# Fitting a helical minibinder to a DUF6950 protein

Greasy side chains gain from being hidden from water, while charged ones pay for it unless they find a partner. The site considered here, on a DUF6950 family protein from Alphaproteobacteria, puts both kinds close together: methionine, valine and tyrosine lie near arginines and exposed backbone. An 85-residue helical minibinder has to accommodate them all.

Target sequence: MHLDDYLDAASRRPWIYGGGHDGWQGHDCTLFLANWAHSFGRGDPGVYRGSYATKEEAVAIIERARGLVPLIMTALVNVGWRGRDGDPQDGDIGVVVCDGIDVGAIRRGRRWIIADEHQLAHLPGNLFIRTVWHP

Starting binder: SDEELAKAFAEQFLKLYPDPKDRSGLLENAKWAGGILAFSEIFEKKGQKKPAKISKLAAKLLKEALREEYPNDPELEKEFKKYPD

Predicted complex (target, then binder):
């Protein structure tokens, strides 16, 4: 699936922590990333998909993983994504810092795209990058 | 290979997080090895043997790298006991 087609479809996806009962009825901030990575046909990196339903449960999963970077890194490496040593490219997944908070995002042009409760948000592309993975 | 993926995982982790040669970062890296092991258990419960193997091997390689820098370190070994294999 091409990145722009994915982002268009994702912009209409309902916000459901954990994705709903089967985990595919909606998305949240991490399942937005997992759905994109899953579209590459190498398996589903959303290992907690369908196992939680609230913001508090989602936060507990991040805390159990000891942070957002270890959570995303472990999931992506296990479906064949690798760290990128250079500048981000379209379709890369990264963890960037926005207002002192780690956020997981997809690179598109000069922007970082995140899913929030109401929409896909477009963050500046020059935010501090903790790390980036490519397919 | 699974081994190559596990090595890449461990190497990226060590590159991004406090240098294990730095005492203050040693224990943080040990805690993160525990997090990776937690993921291997989740993959096993879901029947996903290959991701479980990769995650377990990556945690092992990370522990080995930390022990190489600080052999027989009692604080490091105390941290590793919190998540035995």
């Amino acid at each position: 699936m091409h990145l722009d087609d994915y982002l268009d479809a994702a912009s209409r996806r309902p916000w459901i922590y954990g994705g709903g009962h089967d985990g595919w009825q909606g998305h949240d901030c991490t399942l937005f990333l997992a759905n994109w990575a899953h579209s590459f046909g190498r398996g589903d990196p959303g290992v907690y998909r369908g196992s939680y339903a609230t913001k508090e449960e989602a936060v507990a999963i991040i805390e159990r993983a000891r942070g957002l970077v270890p959570l995303i890194m472990t999931a992506l490496v296990n479906v064949g994504w690798r760290g990128r040593d250079g500048d981000p490219q379209d379709g890369d997944i990264g963890v960037v810092v926005c207002d002192g908070i780690d956020v997981g995002a997809i690179r598109r042009g000069r922007r970082w795209i995140i899913a929030d409760e109401h929409q896909l948000a477009h963050l500046p592309g020059n935010l501090f990058i903790r790390t980036v993975w490519h397919p | 290979s699974d081994e190559e993926l596990a090595k890449a995982f461990a190497e990226q982790f060590l590159k991004l997080y406090p240098d294990p040669k730095d005492r203050s970062g040693l224990l943080e890296n040990a805690k993160w090895a525990g997090g990776i092991l937690a993921f291997s258990e989740i993959f096993e419960k879901k029947g996903q043997k290959k991701p479980a193997k990769i995650s377990k091997l990556a945690a092992k390689l990370l522990k080995e790298a930390l022990r190489e820098e600080y052999p027989n370190d009692p604080e490091l070994e105390k941290e590793f006991k919190k998540y035995p294999d």

All structures and binding effects here come from computer models, not measurements. Each trial mutates the current lead, the best design so far, and is compared with it.

## The helical face

Trial 1 tests p.Trp32Leu/p.Phe43Lys/p.Ile54Arg, and the prediction places it far below the starting design. The original side chains rest on the target's Pro70 (Trp32), Val47 (Phe43) and Asn78 (Phe43 and Ile54). The variant has no reliable modelled pose. Shrinking one hydrophobic contact and charging two others plausibly costs packing, though the three effects cannot be separated.

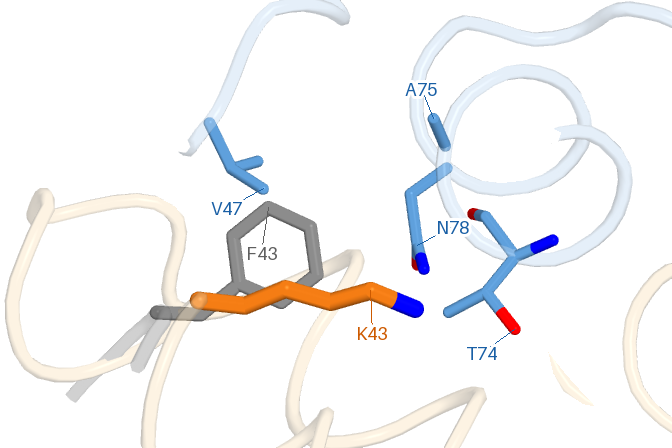
p.Phe43Lys, laid onto the earlier design's pose near Val47, Thr74 and Asn78, with the old side chain gray, the new one orange and target residues blue. The close-ups each come from a single predicted structure, whose polar contacts are dashed; some don't hold up in repeat predictions, and the text doesn't count them.

In trial 2 the binder is modified through p.Lys15Phe/p.Lys31Arg/p.Ala58Trp, and its predicted affinity falls. Beforehand, Lys15 forms a salt bridge with the target's Asp85, Lys31 grazes its Arg66, and Ala58 has no lasting contact. Phenylalanine cannot keep that bridge and tryptophan needs much more room than alanine, but with the new pose uncertain, the cause is too.

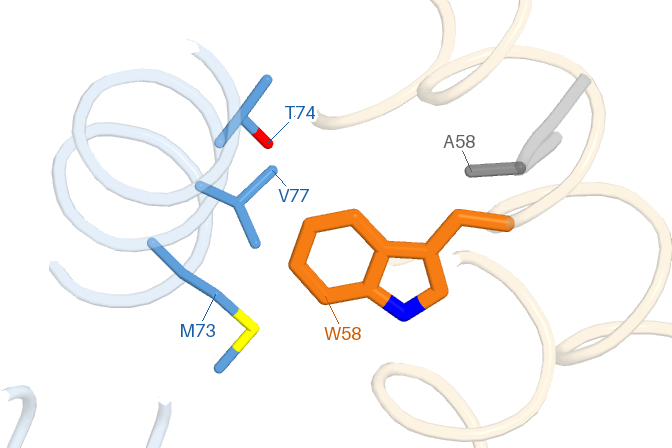
p.Ala58Trp beside the target's Met73, Thr74 and Val77.

Trial 3, p.Gln12Glu, is likely a setback. Gln12, in the binder's first helix, lies against the target's Met73. Glutamate has nearly the same shape but carries a charge. The model cannot place this variant with confidence, so contacts offer no explanation, and the starting design remains the current lead.

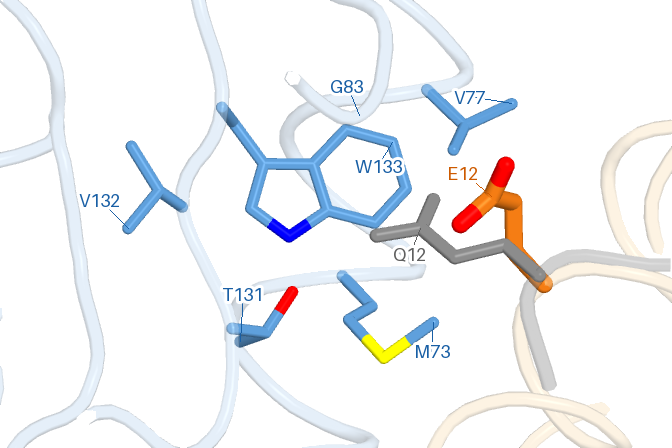
p.Gln12Glu with the target's Met73, Val77, Gly83 and Trp133.

Modelling puts trial 4, p.Phe9Leu/p.Ile42Leu, above the current lead. In the first helix, Leu9 covers the same target residues as phenylalanine did: Met73, Thr74 and Val77. In the second, Leu42 inherits the contacts with the target's Val47 and Tyr48. The binder's Trp32 also picks up the target's Val69. The gain may reflect a better fit of hydrophobic shapes, and both leucines carry forward.

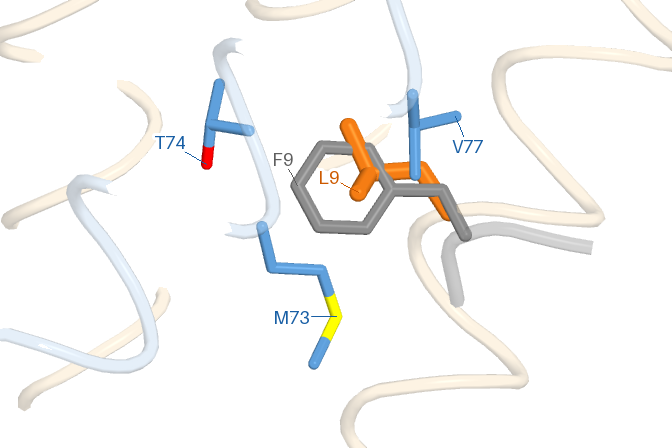
p.Phe9Leu against the target's Met73, Thr74 and Val77.

## Around the target's Val47 loop

With p.Phe43Leu in trial 5, computed affinity rises. Phe43 touches both Val47 and Asn78 on the target, whereas leucine keeps only Val47. A shorter contact list can evidently be better, perhaps because a smaller side chain that is still nonpolar settles more easily against this loop. Leu43 joins the current lead.

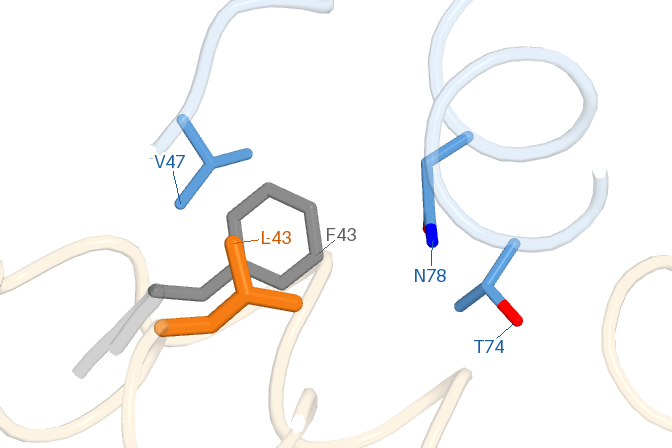
p.Phe43Leu near the target's Val47, Thr74 and Asn78.

Trial 6, p.Lys46Ala, is likely a large setback. Lys46 only brushes the target's Val47 and Ser51, and alanine still brushes Val47. Farther away, the binder's Trp32 loses a hydrogen bond to the backbone of the target's Arg66. The local contacts do not account for so large a drop, though the distant loss hints that the binder sits differently.

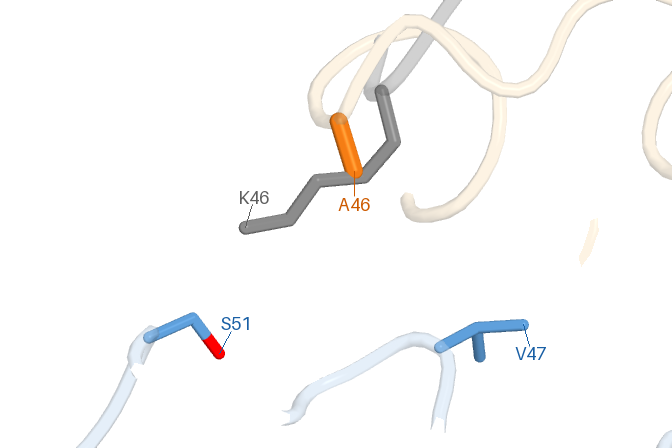
p.Lys46Ala beside the target's Val47 and Ser51.

## Near the target's Asp85 and Arg66

Trial 7, p.Lys15Glu/p.Lys31Pro, is predicted to fall below the current lead. Lys15 has only a faint contact with the target's Asp85 by now, and the like-charged glutamate has none. Lys31 lies along the target's Arg66, which proline hardly reaches, and proline also tends to disturb helices. Either change could be responsible. A new hydrogen bond from the binder's Gln12 to the target's Trp133 does not make up the difference.

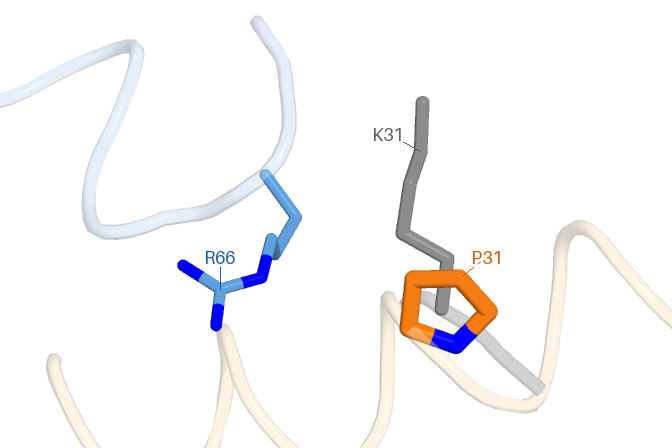
p.Lys31Pro next to the target's Arg66.

Trial 8 introduces p.Gln12Lys, and expected affinity falls sharply. In the current lead, Gln12 rests on the target's Met73 and hydrogen-bonds to its Gly83 backbone. Lysine trades both for a salt bridge with Asp85 and contact with Trp133. The binder's Leu16 leaves the target's Thr131, and its Lys31 and Trp32 lose their links to Arg66, although its Tyr83 arrives there. The new ion pair seems to come at the expense of the wider interface.

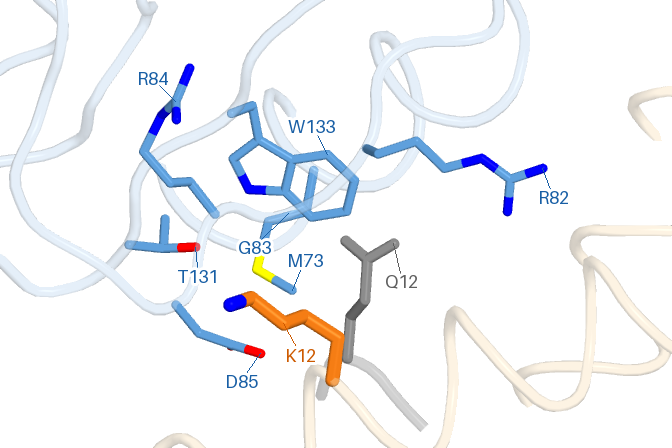
p.Gln12Lys among the target's Met73, Gly83, Asp85 and Trp133.

## The second helix and its neighbours

Trial 9, p.Phe39Tyr, is likely a step back. Phe39 nestles among the target's Val47, Tyr48, Leu71, Thr74 and Ala75. Tyrosine loses Tyr48 and Leu71, and the binder's Gln12 comes off Met73, while its Tyr83 gains Arg66. The added hydroxyl shows no hydrogen bond, suggesting that this largely nonpolar pocket has little to offer it.

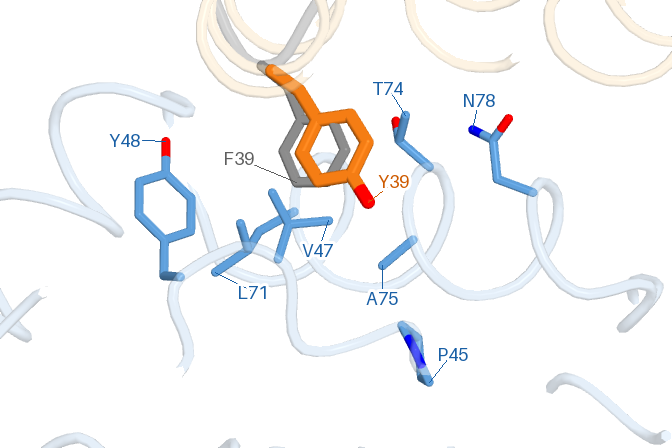
p.Phe39Tyr among the target's Val47, Tyr48, Leu71, Thr74 and Ala75.

The calculation places trial 10, p.Glu41Lys/p.Leu42Lys/p.Pro51Arg, below the current lead. Reversing the charge at 41 removes a salt bridge with the target's Arg64. Lys42 retains the Tyr48 contact and adds Val47, while Arg51, in the third helix, stays on the target's Asn78 and bonds to its Asp44 backbone. The binder's Trp32 again loses its bond to Arg66. Added positive charge may suit this arginine-rich site poorly, but no single mutation can be blamed.

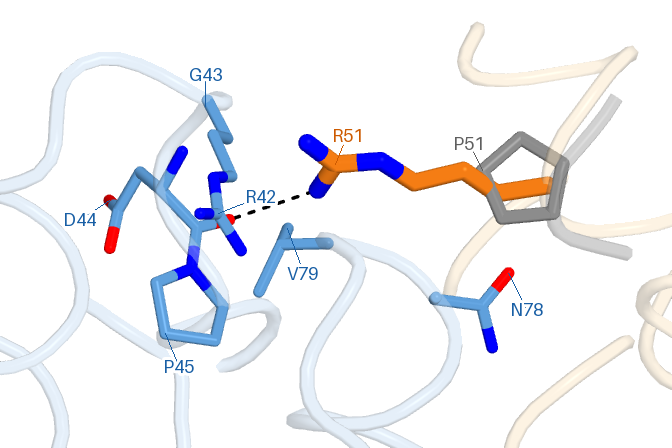
p.Pro51Arg near the target's Asp44, Pro45 and Asn78.

## The first helix and the target's Arg82 loop

In trial 11 the binder receives p.Lys15Arg, and modelled affinity falls. Arginine turns a marginal contact with the target's Asp85 into a salt bridge, but the binder's Lys31 and Trp32 lose their interactions with Arg66. As in trial 8, reaching Asp85 may draw the binder away from contacts that matter more.

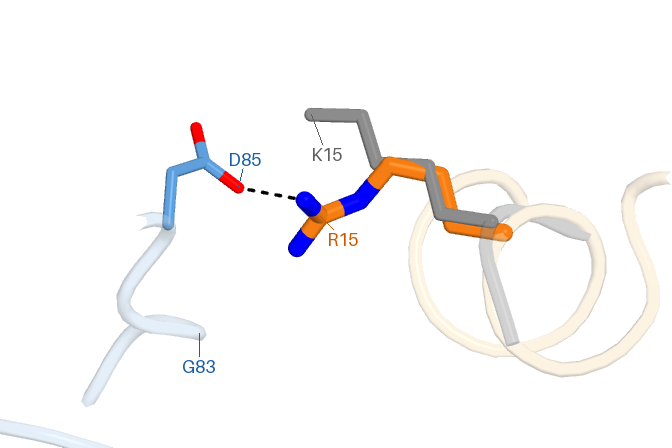
p.Lys15Arg beside the target's Gly83 and Asp85.

Trial 12, p.Ala8Thr, is likely an improvement. Alanine makes no persistent contact, whereas threonine reaches the target's Arg82. Its small branched side chain probably fills a gap beside the arginine while remaining comfortable near water. Thr8 enters the current lead.

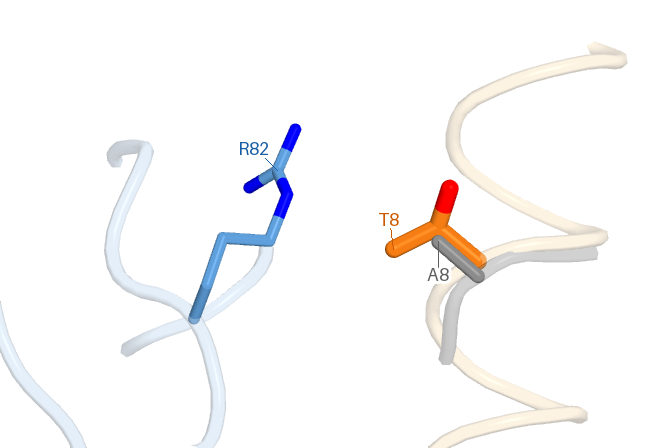
p.Ala8Thr next to the target's Arg82.

Trial 13, p.Gln12Glu/p.Asn29Leu/p.Glu69Lys, comes out above the current lead in the prediction. Glu12 preserves glutamine's contact with the target's Met73 and its bond to the Gly83 backbone. Binder positions 29 and 69 stay clear of the target before and after, and Lys31 slips off Arg66, so the contacts leave the gain unexplained. Glu12 alone fared worse in trial 3, which suggests that its companions or the intervening mutations matter. All three changes are kept.

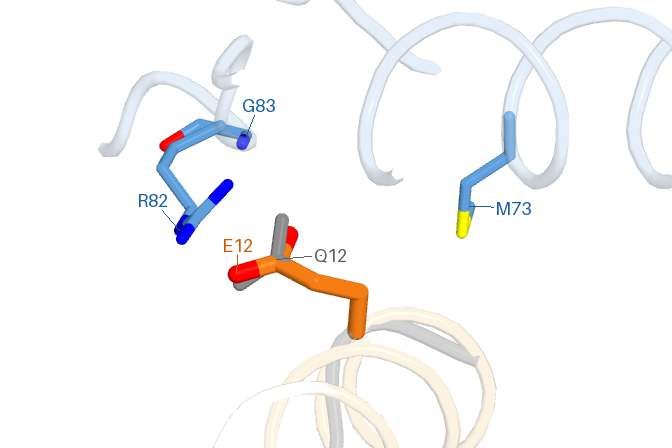
p.Gln12Glu with the target's Met73, Arg82 and Gly83.

## Across the three helices

Trial 14 alters the binder through p.Leu27Met/p.Pro51Leu/p.Ile54Val, and predicted affinity rises. Pro51 merely skims the target's Asn78, while leucine sits against both Asn78 and Thr74. Val54 gives up isoleucine's light touch on Asn78, and position 27 remains out of contact. Elsewhere, the binder's Glu12 gains Val77, Lys31 returns to Arg66, and Phe39 exchanges Val47 for Ala65. Leu51 is a plausible contributor, but it is not tested alone. The trio carries forward.

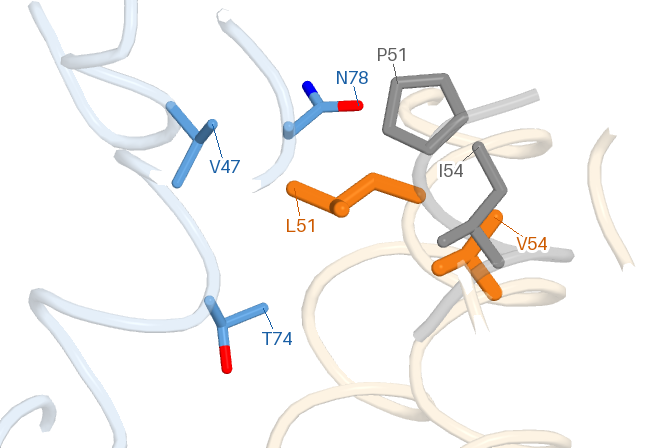
p.Pro51Leu/p.Ile54Val near the target's Val47, Thr74 and Asn78.

Trial 15, p.Glu12Ile, is likely a major setback. Glu12 lies against the target's Met73, Val77 and Arg82 and hydrogen-bonds to the Gly83 backbone. The isoleucine variant yields no dependable pose. Its side chain cannot form that bond, and its branching may fit poorly, despite the hydrophobic neighbours.

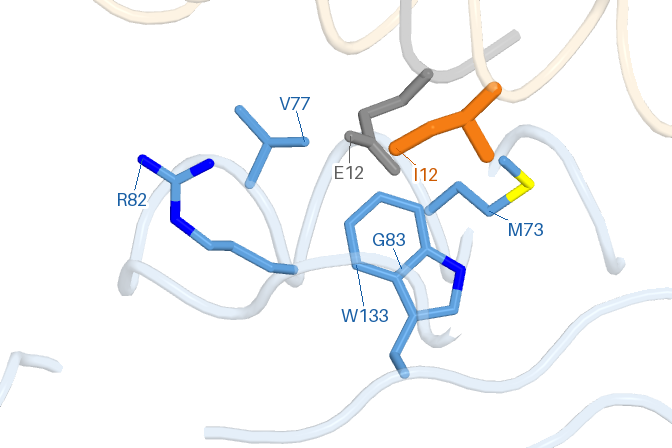
p.Glu12Ile among the target's Met73, Val77, Arg82 and Gly83.

Modelling ranks trial 16, p.Asp19Asn/p.Glu41Asp/p.Leu43Phe, below the current lead. Loop position 19 contacts the target in neither form. Asp41 keeps its charge but loses the salt bridge to the target's Arg64, presumably because it is shorter. Phe43 touches Val47 and Tyr48 as leucine does, yet the binder's Ala38 leaves Arg64 and its Leu51 leaves Thr74. The result agrees with trial 5's preference for Leu43, without isolating it.

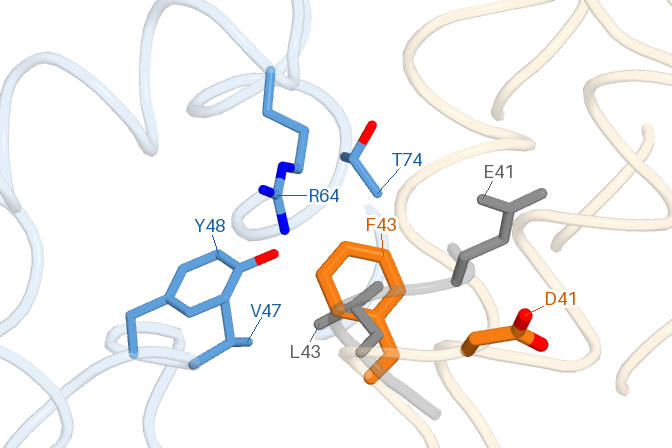
p.Leu43Phe/p.Glu41Asp with the target's Val47, Tyr48, Arg64 and Thr74.

## What this target wants

The best design overall comes from trial 14. It is predicted to bind far better than the start, with a confidently modelled interface.

Final binder: SDEELAKTLAEEFLKLYPDPKDRSGLMELAKWAGGILAFSELLEKKGQKKLAKVSKLAAKLLKEALREKYPNDPELEKEFKKYPD

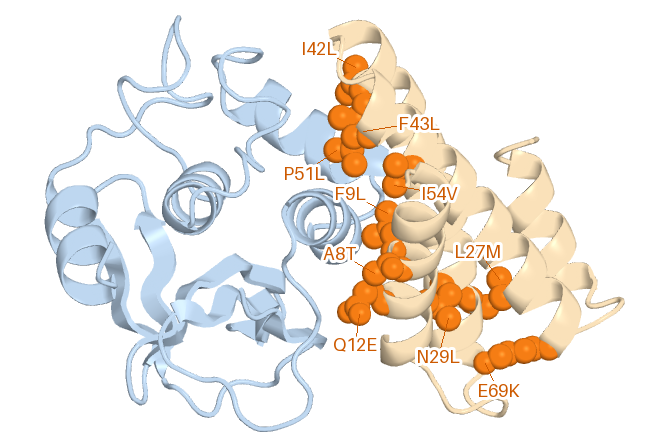
The final complex, with the target pale blue, the binder pale orange and side chains that differ from the start as orange spheres.

The predictions favor a hydrophobic centre built largely from leucine. The binder's Leu9, Phe13 and Leu16 cover the target's Met73, Leu42 and Leu43 meet the Val47–Tyr48 loop, and Leu51 rests on Thr74 and Asn78. Aromatics have their places too: Phe39, preferred to tyrosine, sits by the target's Tyr48 and Leu71, and Trp32 covers Val69 and Pro70 while bonding to the Arg66 backbone.

Around that centre, the models favor polar side chains with the right reach. On the binder, these are Thr8 against the target's Arg82, Glu41 paired with Arg64, and a residue at 12 that bonds to the Gly83 backbone, either glutamine or, in the later designs, glutamate. Lysine is worth keeping at 15 and 46.

The predictions argue against lysine or isoleucine at binder position 12, a hydroxyl at 39 and alanine at 46. They also discourage pursuing a salt bridge with the target's Asp85 when it costs the contacts at Arg66.